The target is a bacterial peroxiredoxin.

Target sequence: MVPLMQPHRSIVLHLHGDSFARRYQVASHAITAAASGAEVLVILWFEGLTRWVNGSFDEPVGADDGAVAERLGVLGLPPPSVMLAEARALGARIAACETAVRLAGLDPDELGAEVDERPGLQEILERELRADLVLYV

Starting minibinder sequence: GHEALVYTISEMIDELEGDSSLDAIAIFHRMYEIIIGMLNDPDISPENRAKAEVLKARAEAYLRRNP

This is the structural model for those sequences.
């Protein structure tokens, strides 16, 4: 066996923005990285976290965002919620920082089905320092 | 379902099938496992099954060329 180049390296993806296009970009990166064999951690913040938990992950924000969502539909491309769910089925982990859950006004007891991990900031920093790629979107 | 996986794997194969690097080979082995998993899922739609069969053949051809 050749030495592993570690194609299953660790990738951390932060979703901070609340546009459909940003949700698409994070979801698209997540499913591609998971299909490539990488370890994937998706950390959801603020509106992205709320939308994932409440089932509105595919809802556009504003007219420009709506145009992107419309074109995705015309092209027959999968929506962000489906891509992220399928990435998760491949082993990608959905995380929410404990503080972000509180700032979003969400009940931590209601996150179990939608969120795999609730790391504190110290654990997030450790994961980032060991990751091969960290993206903020 | 399997819509996003079929789409994503098709795009990845399009990008990688001419790439003979060890990294590309490892990715193809991972994709092959995923394709087989989809084909073994009893809930796969007939449309997605047909697409996955095409992806399977493409991945097998690549892996034969890059043992």
């Amino acid at each position: 066996m050749v030495p592993l180049m570690q194609p299953h390296r660790s990738i951390v993806l932060h979703l901070h923005g609340d546009s459909f296009a940003r949700r698409y970009q994070v979801a698209s990166h997540a499913i591609t990285a998971a299909a490539s064999g990488a370890e994937v951690l998706v950390i959801l913040w603020f509106e992205g976290l709320t939308r994932w938990v409440n089932g509105s992950f595919d809802e556009p924000v504003g007219a420009d965002d709506g145009a992107v969502a419309e074109r995705l539909g015309v092209l027959g491309l999968p929506p962000p919620s489906v891509m992220l769910a399928e990435a998760r089925a491949l082993g990608a982990r959905i995380a929410a920082c404990e503080t972000a859950v509180r700032l979003a006004g969400l009940d931590p007891d209601e996150l179990g089905a939608e969120v795999d991990e609730r790391p504190g900031l110290q654990e997030i920093l450790e994961r980032e320092l060991r990751a091969d790629l960290v993206l903020y979107v | 379902g399997h819509e996003a996986l079929v789409y994503t794997i098709s795009e990845m194969i399009d990008e990688l099938e001419g790439d003979s690097s060890l990294d590309a080979i490892a990715i193809f082995h991972r994709m092959y496992e995923i394709i087989i998993g989809m084909l073994n899922d009893p809930d796969i739609s007939p449309e997605n099954r047909a697409k996955a069969e095409v992806l399977k053949a493409r991945a097998e051809a690549y892996l034969r060329r890059n043992p």

All structures and binding outcomes here come from computed models of the complex, not from measurements.

What happens when binder Asp23, a second-helix residue with no stable target contact, becomes Val? The candidate ranks about level with the starting design, which remains the reference, the best design so far. Val23 makes no lasting contact either, probably explaining why the lost charge matters little.

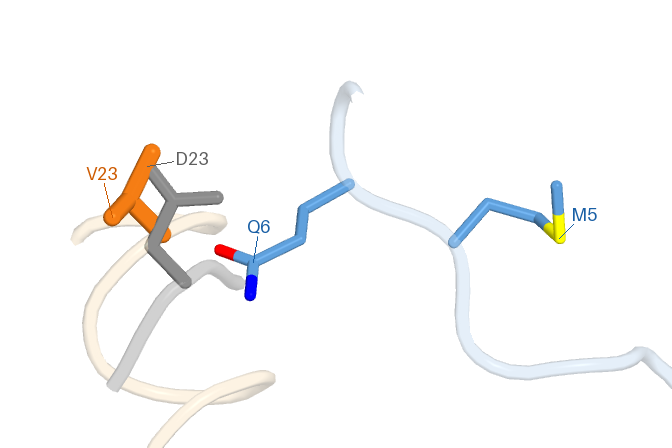
Asp23 to Val near target Met5 and Gln6, with the old side chain gray, the new one orange and target residues blue. Here and below, any dashes link polar atoms that lie close in one sampled model; a bond that most other predictions lack is treated as absent in the text.

In the binder's first helix, Glu3 lies near the similarly charged target Glu86, so how does Glu3 to Arg fare? It is superior by the score and becomes the reference. Arg3 hydrogen-bonds to the backbone of target Gly76 and Leu77, while its own backbone bonds to Glu86. Both these bonds and the relief of charge repulsion plausibly help.

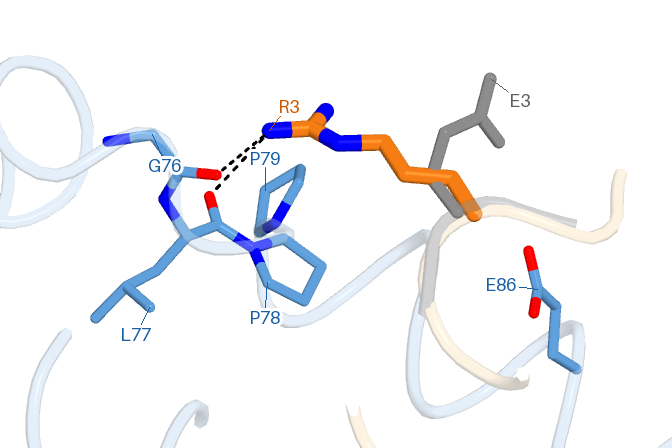
Glu3 to Arg, with target Gly76, Leu77 and Glu86.

Binder Ala4 nestles against target Pro78, Val82, Met83 and Glu86, and its backbone hydrogen-bonds to Glu86. What does Ala4 to Trp do? The candidate ranks far lower, and Ala stays. The binder can no longer be placed reliably, suggesting that the bulky indole does not fit where a methyl group did.

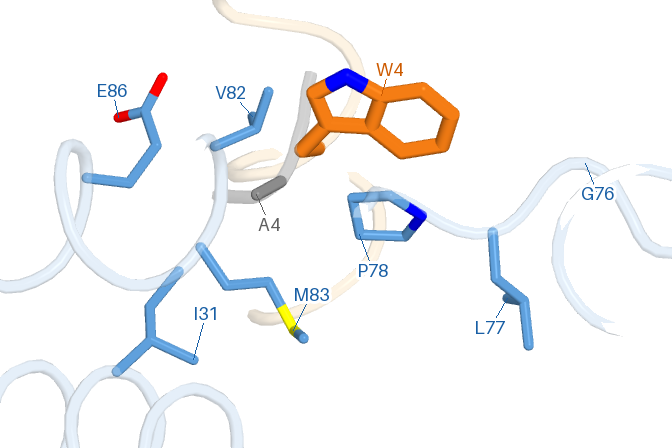
Ala4 to Trp, with target Pro78, Val82, Met83 and Glu86.

On the binder's second helix, Arg30 rests against target Ser36 and Gly37 and hydrogen-bonds to the backbone of Leu90. How does Arg30 to Asp compare? It is a much poorer predicted binder and is dropped. No dependable binding arrangement emerges. Short, negative Asp presumably cannot replace a long side chain that donates a hydrogen bond to a backbone carbonyl.

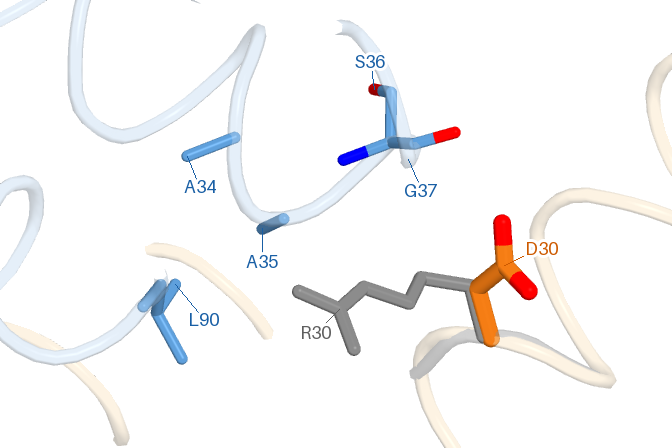
Arg30 to Asp, overlaid on the reference pose, with target Ser36, Gly37 and Leu90.

What of Arg3 to Gln, where the binder's Arg bonds to target Gly76, Leu77 and Glu86? This candidate is inferior by the score, so Arg is kept. Gln3 retains only the Gly76 bond. Binder His2 and Ala4 lose their backbone bonds to Glu86, and Ala4 leaves target Val82, although binder Gly1 gains a bond to Glu86 and binder Arg30 one to target Ala34. Arg's reach and positive charge seem to offer more than the mere removal of an acid.

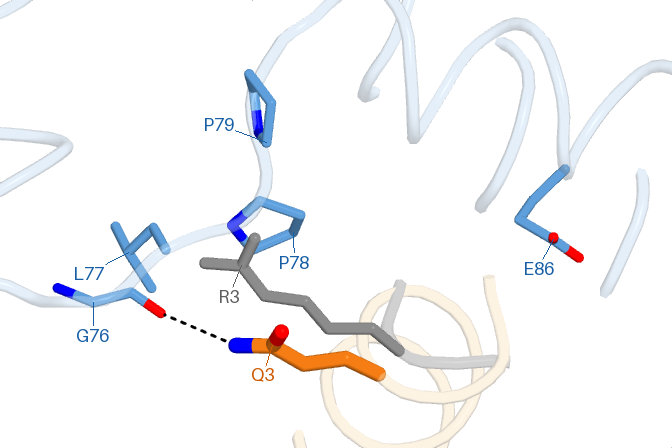
Arg3 to Gln, with target Gly76, Leu77 and Glu86.

Binder Tyr7, in the first helix, lies against target loop residues Leu77 and Pro78. What follows when Tyr7 to Phe removes its hydroxyl? The candidate ranks lower and is set aside. Phe7 touches the same residues, but binder His2 and Arg3 lose their backbone bonds to target Glu86, and binder Ala4 loses target Val82. The substitution may subtly change how the start of the helix sits.

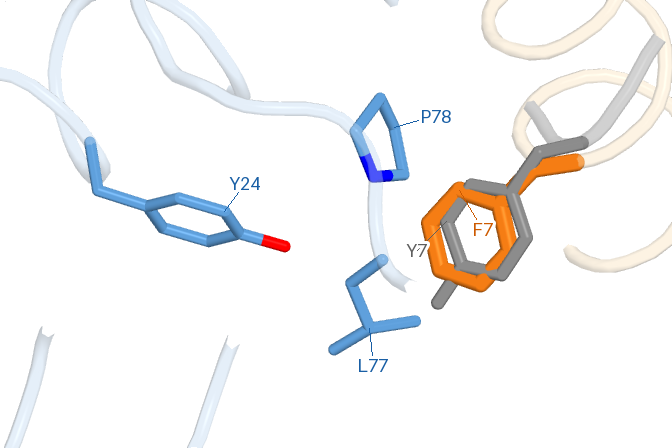
Tyr7 to Phe, with target Tyr24, Leu77 and Pro78.

His2, in the binder's opening loop, hydrogen-bonds through its backbone to target Glu86. Where does His2 to Tyr rank? It gives a better predicted binder and is carried forward alongside Arg3. Tyr2 only grazes Glu86, so the contacts do not explain the gain.

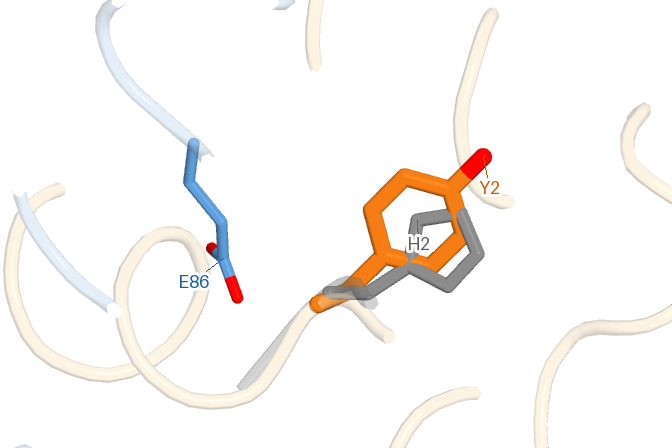
His2 to Tyr, with target Glu86.

Binder Arg30 now touches target Gly37 and still bonds to the Leu90 backbone. What comes of Arg30 to Glu, a longer acid than Asp? The candidate is far inferior by the score, and the reference stands. The candidate's position on the target is uncertain. Extra length apparently does not help a side chain that still cannot donate the hydrogen bond.

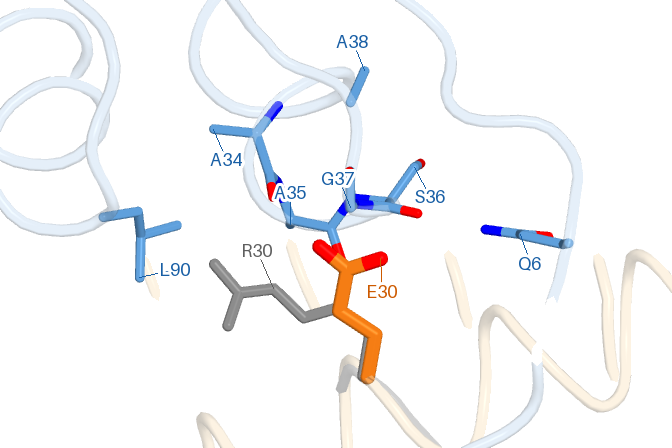
Arg30 to Glu, overlaid on the reference pose, with target Ala34, Gly37 and Leu90.

And Arg30 to Ile, which puts a hydrophobic binder residue at that contact with target Gly37 and Leu90? It ranks far lower too, leaving Arg in place. Again the model finds no trustworthy placement. Since Ile is uncharged, the likely common cause is the loss of Arg's long, positive, hydrogen-bonding side chain.

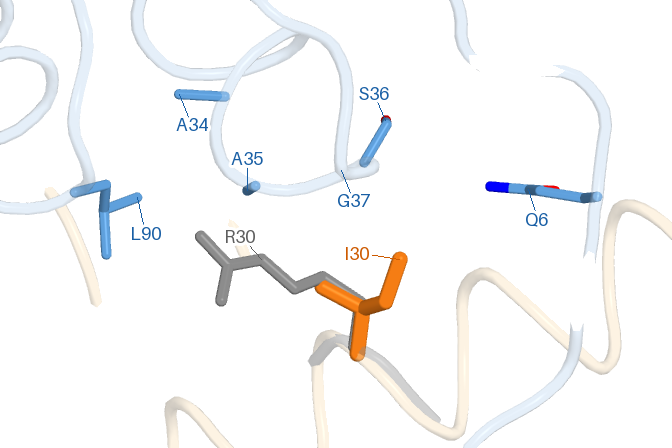
Arg30 to Ile, overlaid on the reference pose, with target Ala34, Gly37 and Leu90.

Binder Ala4 still sits among target Pro78, Val82, Met83 and Glu86. What does adding a hydroxyl, Ala4 to Ser, bring? The result is a much poorer predicted binder, which is discarded. Ser4 keeps the other packing contacts but loses Val82 and the backbone bond to Glu86. A new salt bridge between binder Asp23 and target Arg9 does not compensate. A polar group is probably costly to bury in this largely hydrophobic spot.

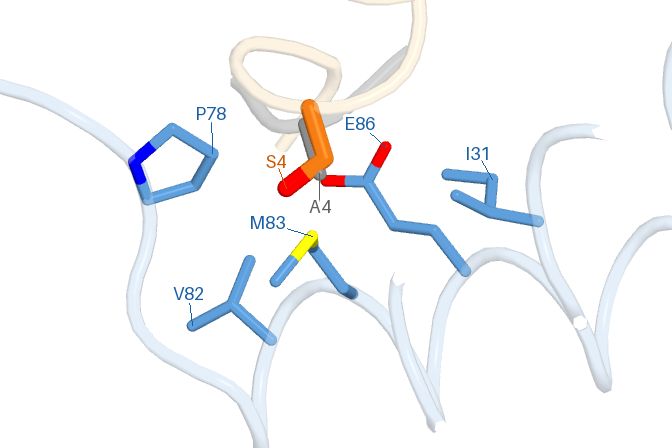
Ala4 to Ser, with target Pro78, Val82, Met83 and Glu86.

Glu33, on the binder's second helix, has no persistent partner on the target. How does Glu33 to Asn turn out? The ranking is essentially unchanged, and the reference keeps Glu. Asn33 also finds no partner, consistent with a position outside the interface.

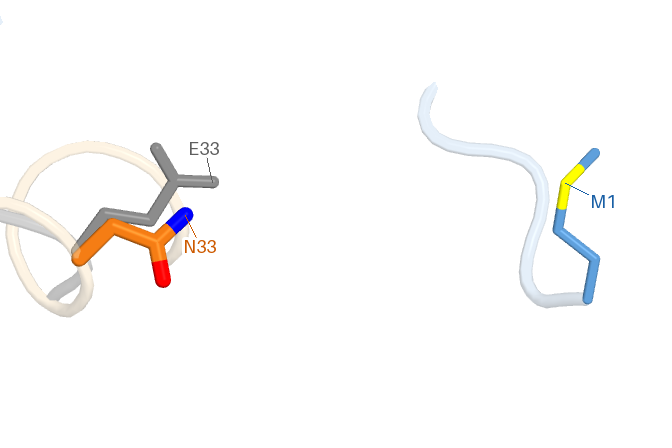
Glu33 to Asn, with target Met1.

Where binder Ala4 meets target Pro78, Val82, Met83 and Glu86, what does Ala4 to Leu do with its larger hydrophobic side chain? The candidate ranks far lower, and Ala is retained. The prediction gives no reliable arrangement of the complex. Taken with Trp and Ser, this suggests a pocket that suits only a small, nonpolar group.

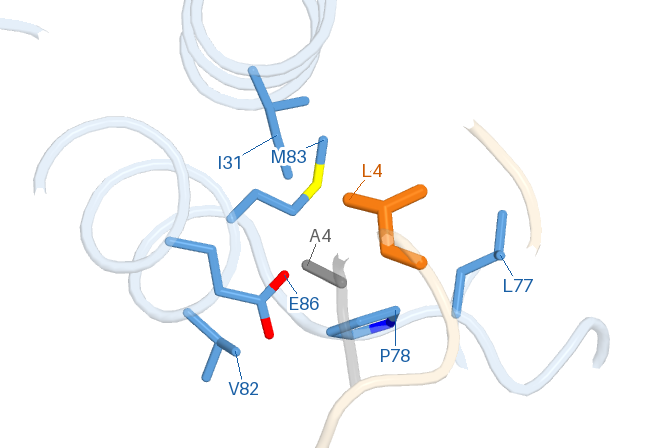
Ala4 to Leu, with target Pro78, Val82, Met83 and Glu86.

Thr8, in the binder's first helix, leans on target Ile31. What is the effect of Thr8 to Leu? By the score the candidate is inferior, so Thr remains. Leu8 touches both Ile31 and Thr32 of the target, and binder Arg30 gains a bond to the backbone of target Ala34. These added contacts do not explain the decline, though Leu may be too bulky here.

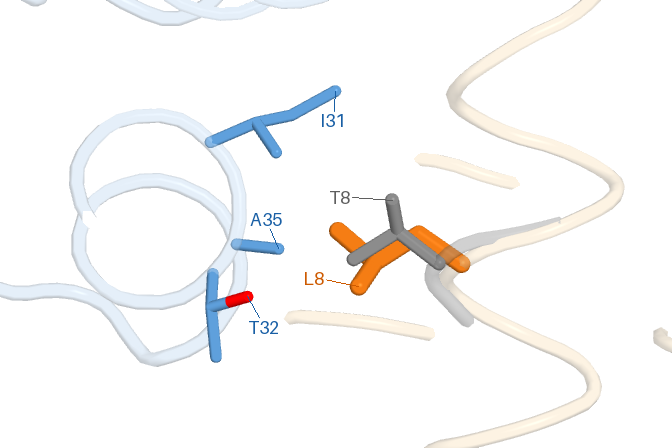
Thr8 to Leu, with target Ile31, Thr32 and Ala35.

Binder Leu5, on the same helix, contacts target Ile31 and Leu90, with a backbone bond to Glu86. What happens with its isomer, in Leu5 to Ile? This candidate ranks higher and becomes the reference. Ile5 keeps the bond and the Leu90 contact but lies against Glu86 instead of Ile31. Binder Arg3 also gains target Pro78, and binder Thr8 gains target Thr32. Branching nearer the backbone may let the helix settle more snugly.

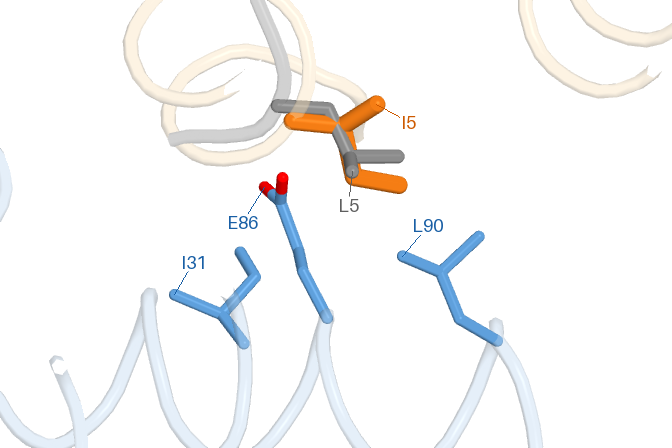
Leu5 to Ile, with target Ile31, Glu86 and Leu90.

Binder Tyr7 still rests on target Leu77 and Pro78, so how does the larger ring of Tyr7 to Trp compare? The two are about equal by the score, and the reference keeps Tyr. Trp7 covers the same two residues. Trp and Tyr are both bigger than Phe and both carry a polar group, and either trait might account for their advantage over it.

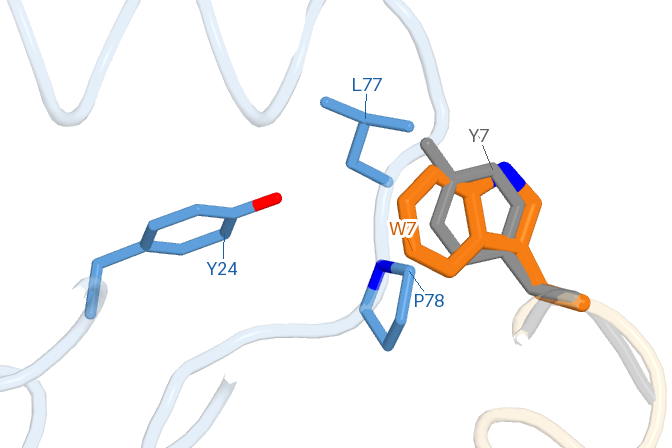
Tyr7 to Trp, with target Tyr24, Leu77 and Pro78.

Ile25, in the binder's second helix, makes no sustained contact with the target. What results from trimming it, in Ile25 to Val? Predicted binding is about the same, and the substitution is not adopted. Val25 also lacks a stable partner on the target, which probably explains why the missing carbon makes little difference.

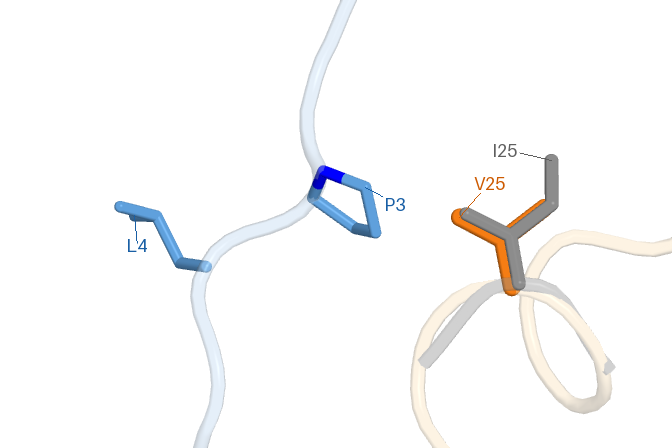
Ile25 to Val, with target Pro3 and Leu4.

The best design overall combines His2 to Tyr, Glu3 to Arg and Leu5 to Ile. It ranks far higher than the starting design, and its interface is predicted with confidence.

Final sequence: GYRAIVYTISEMIDELEGDSSLDAIAIFHRMYEIIIGMLNDPDISPENRAKAEVLKARAEAYLRRNP

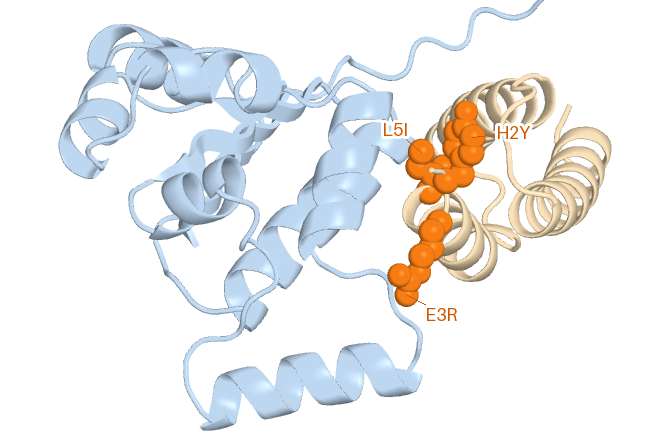
The whole final complex, with the target pale blue, the binder pale orange and the side chains that differ from the start as orange spheres.

Against this target, the predictions favor a binder whose first helix begins at target Glu86, with the backbone of binder positions 3 to 5 hydrogen-bonded to that acid. At position 3 they prefer long, positive Arg, which reaches the backbone of target Gly76 and Leu77, over Glu or Gln. Position 4 calls for small, nonpolar Ala against target Pro78, Val82 and Met83. Branched, hydrophobic Ile suits position 5 beside target Leu90, Tyr or Trp suits position 7 over target Leu77 and Pro78, and compact Thr suits position 8 against target Ile31 and Thr32. Tyr is preferred to His at position 2, for reasons the contacts leave open.

On the second helix, the predictions strongly favor Arg30, which bonds to the backbone of target Ala34 and Leu90. Binder Met12, Ile27 and Ile34 add hydrophobic packing around target Ala35 and Ser36, and binder Ala26 touches target Gln6, though none of these is varied here. The substitutions at binder positions 23, 25 and 33 change little. What the predictions most discourage is a bulky or polar residue at position 4, or an acidic or hydrophobic one in place of Arg30.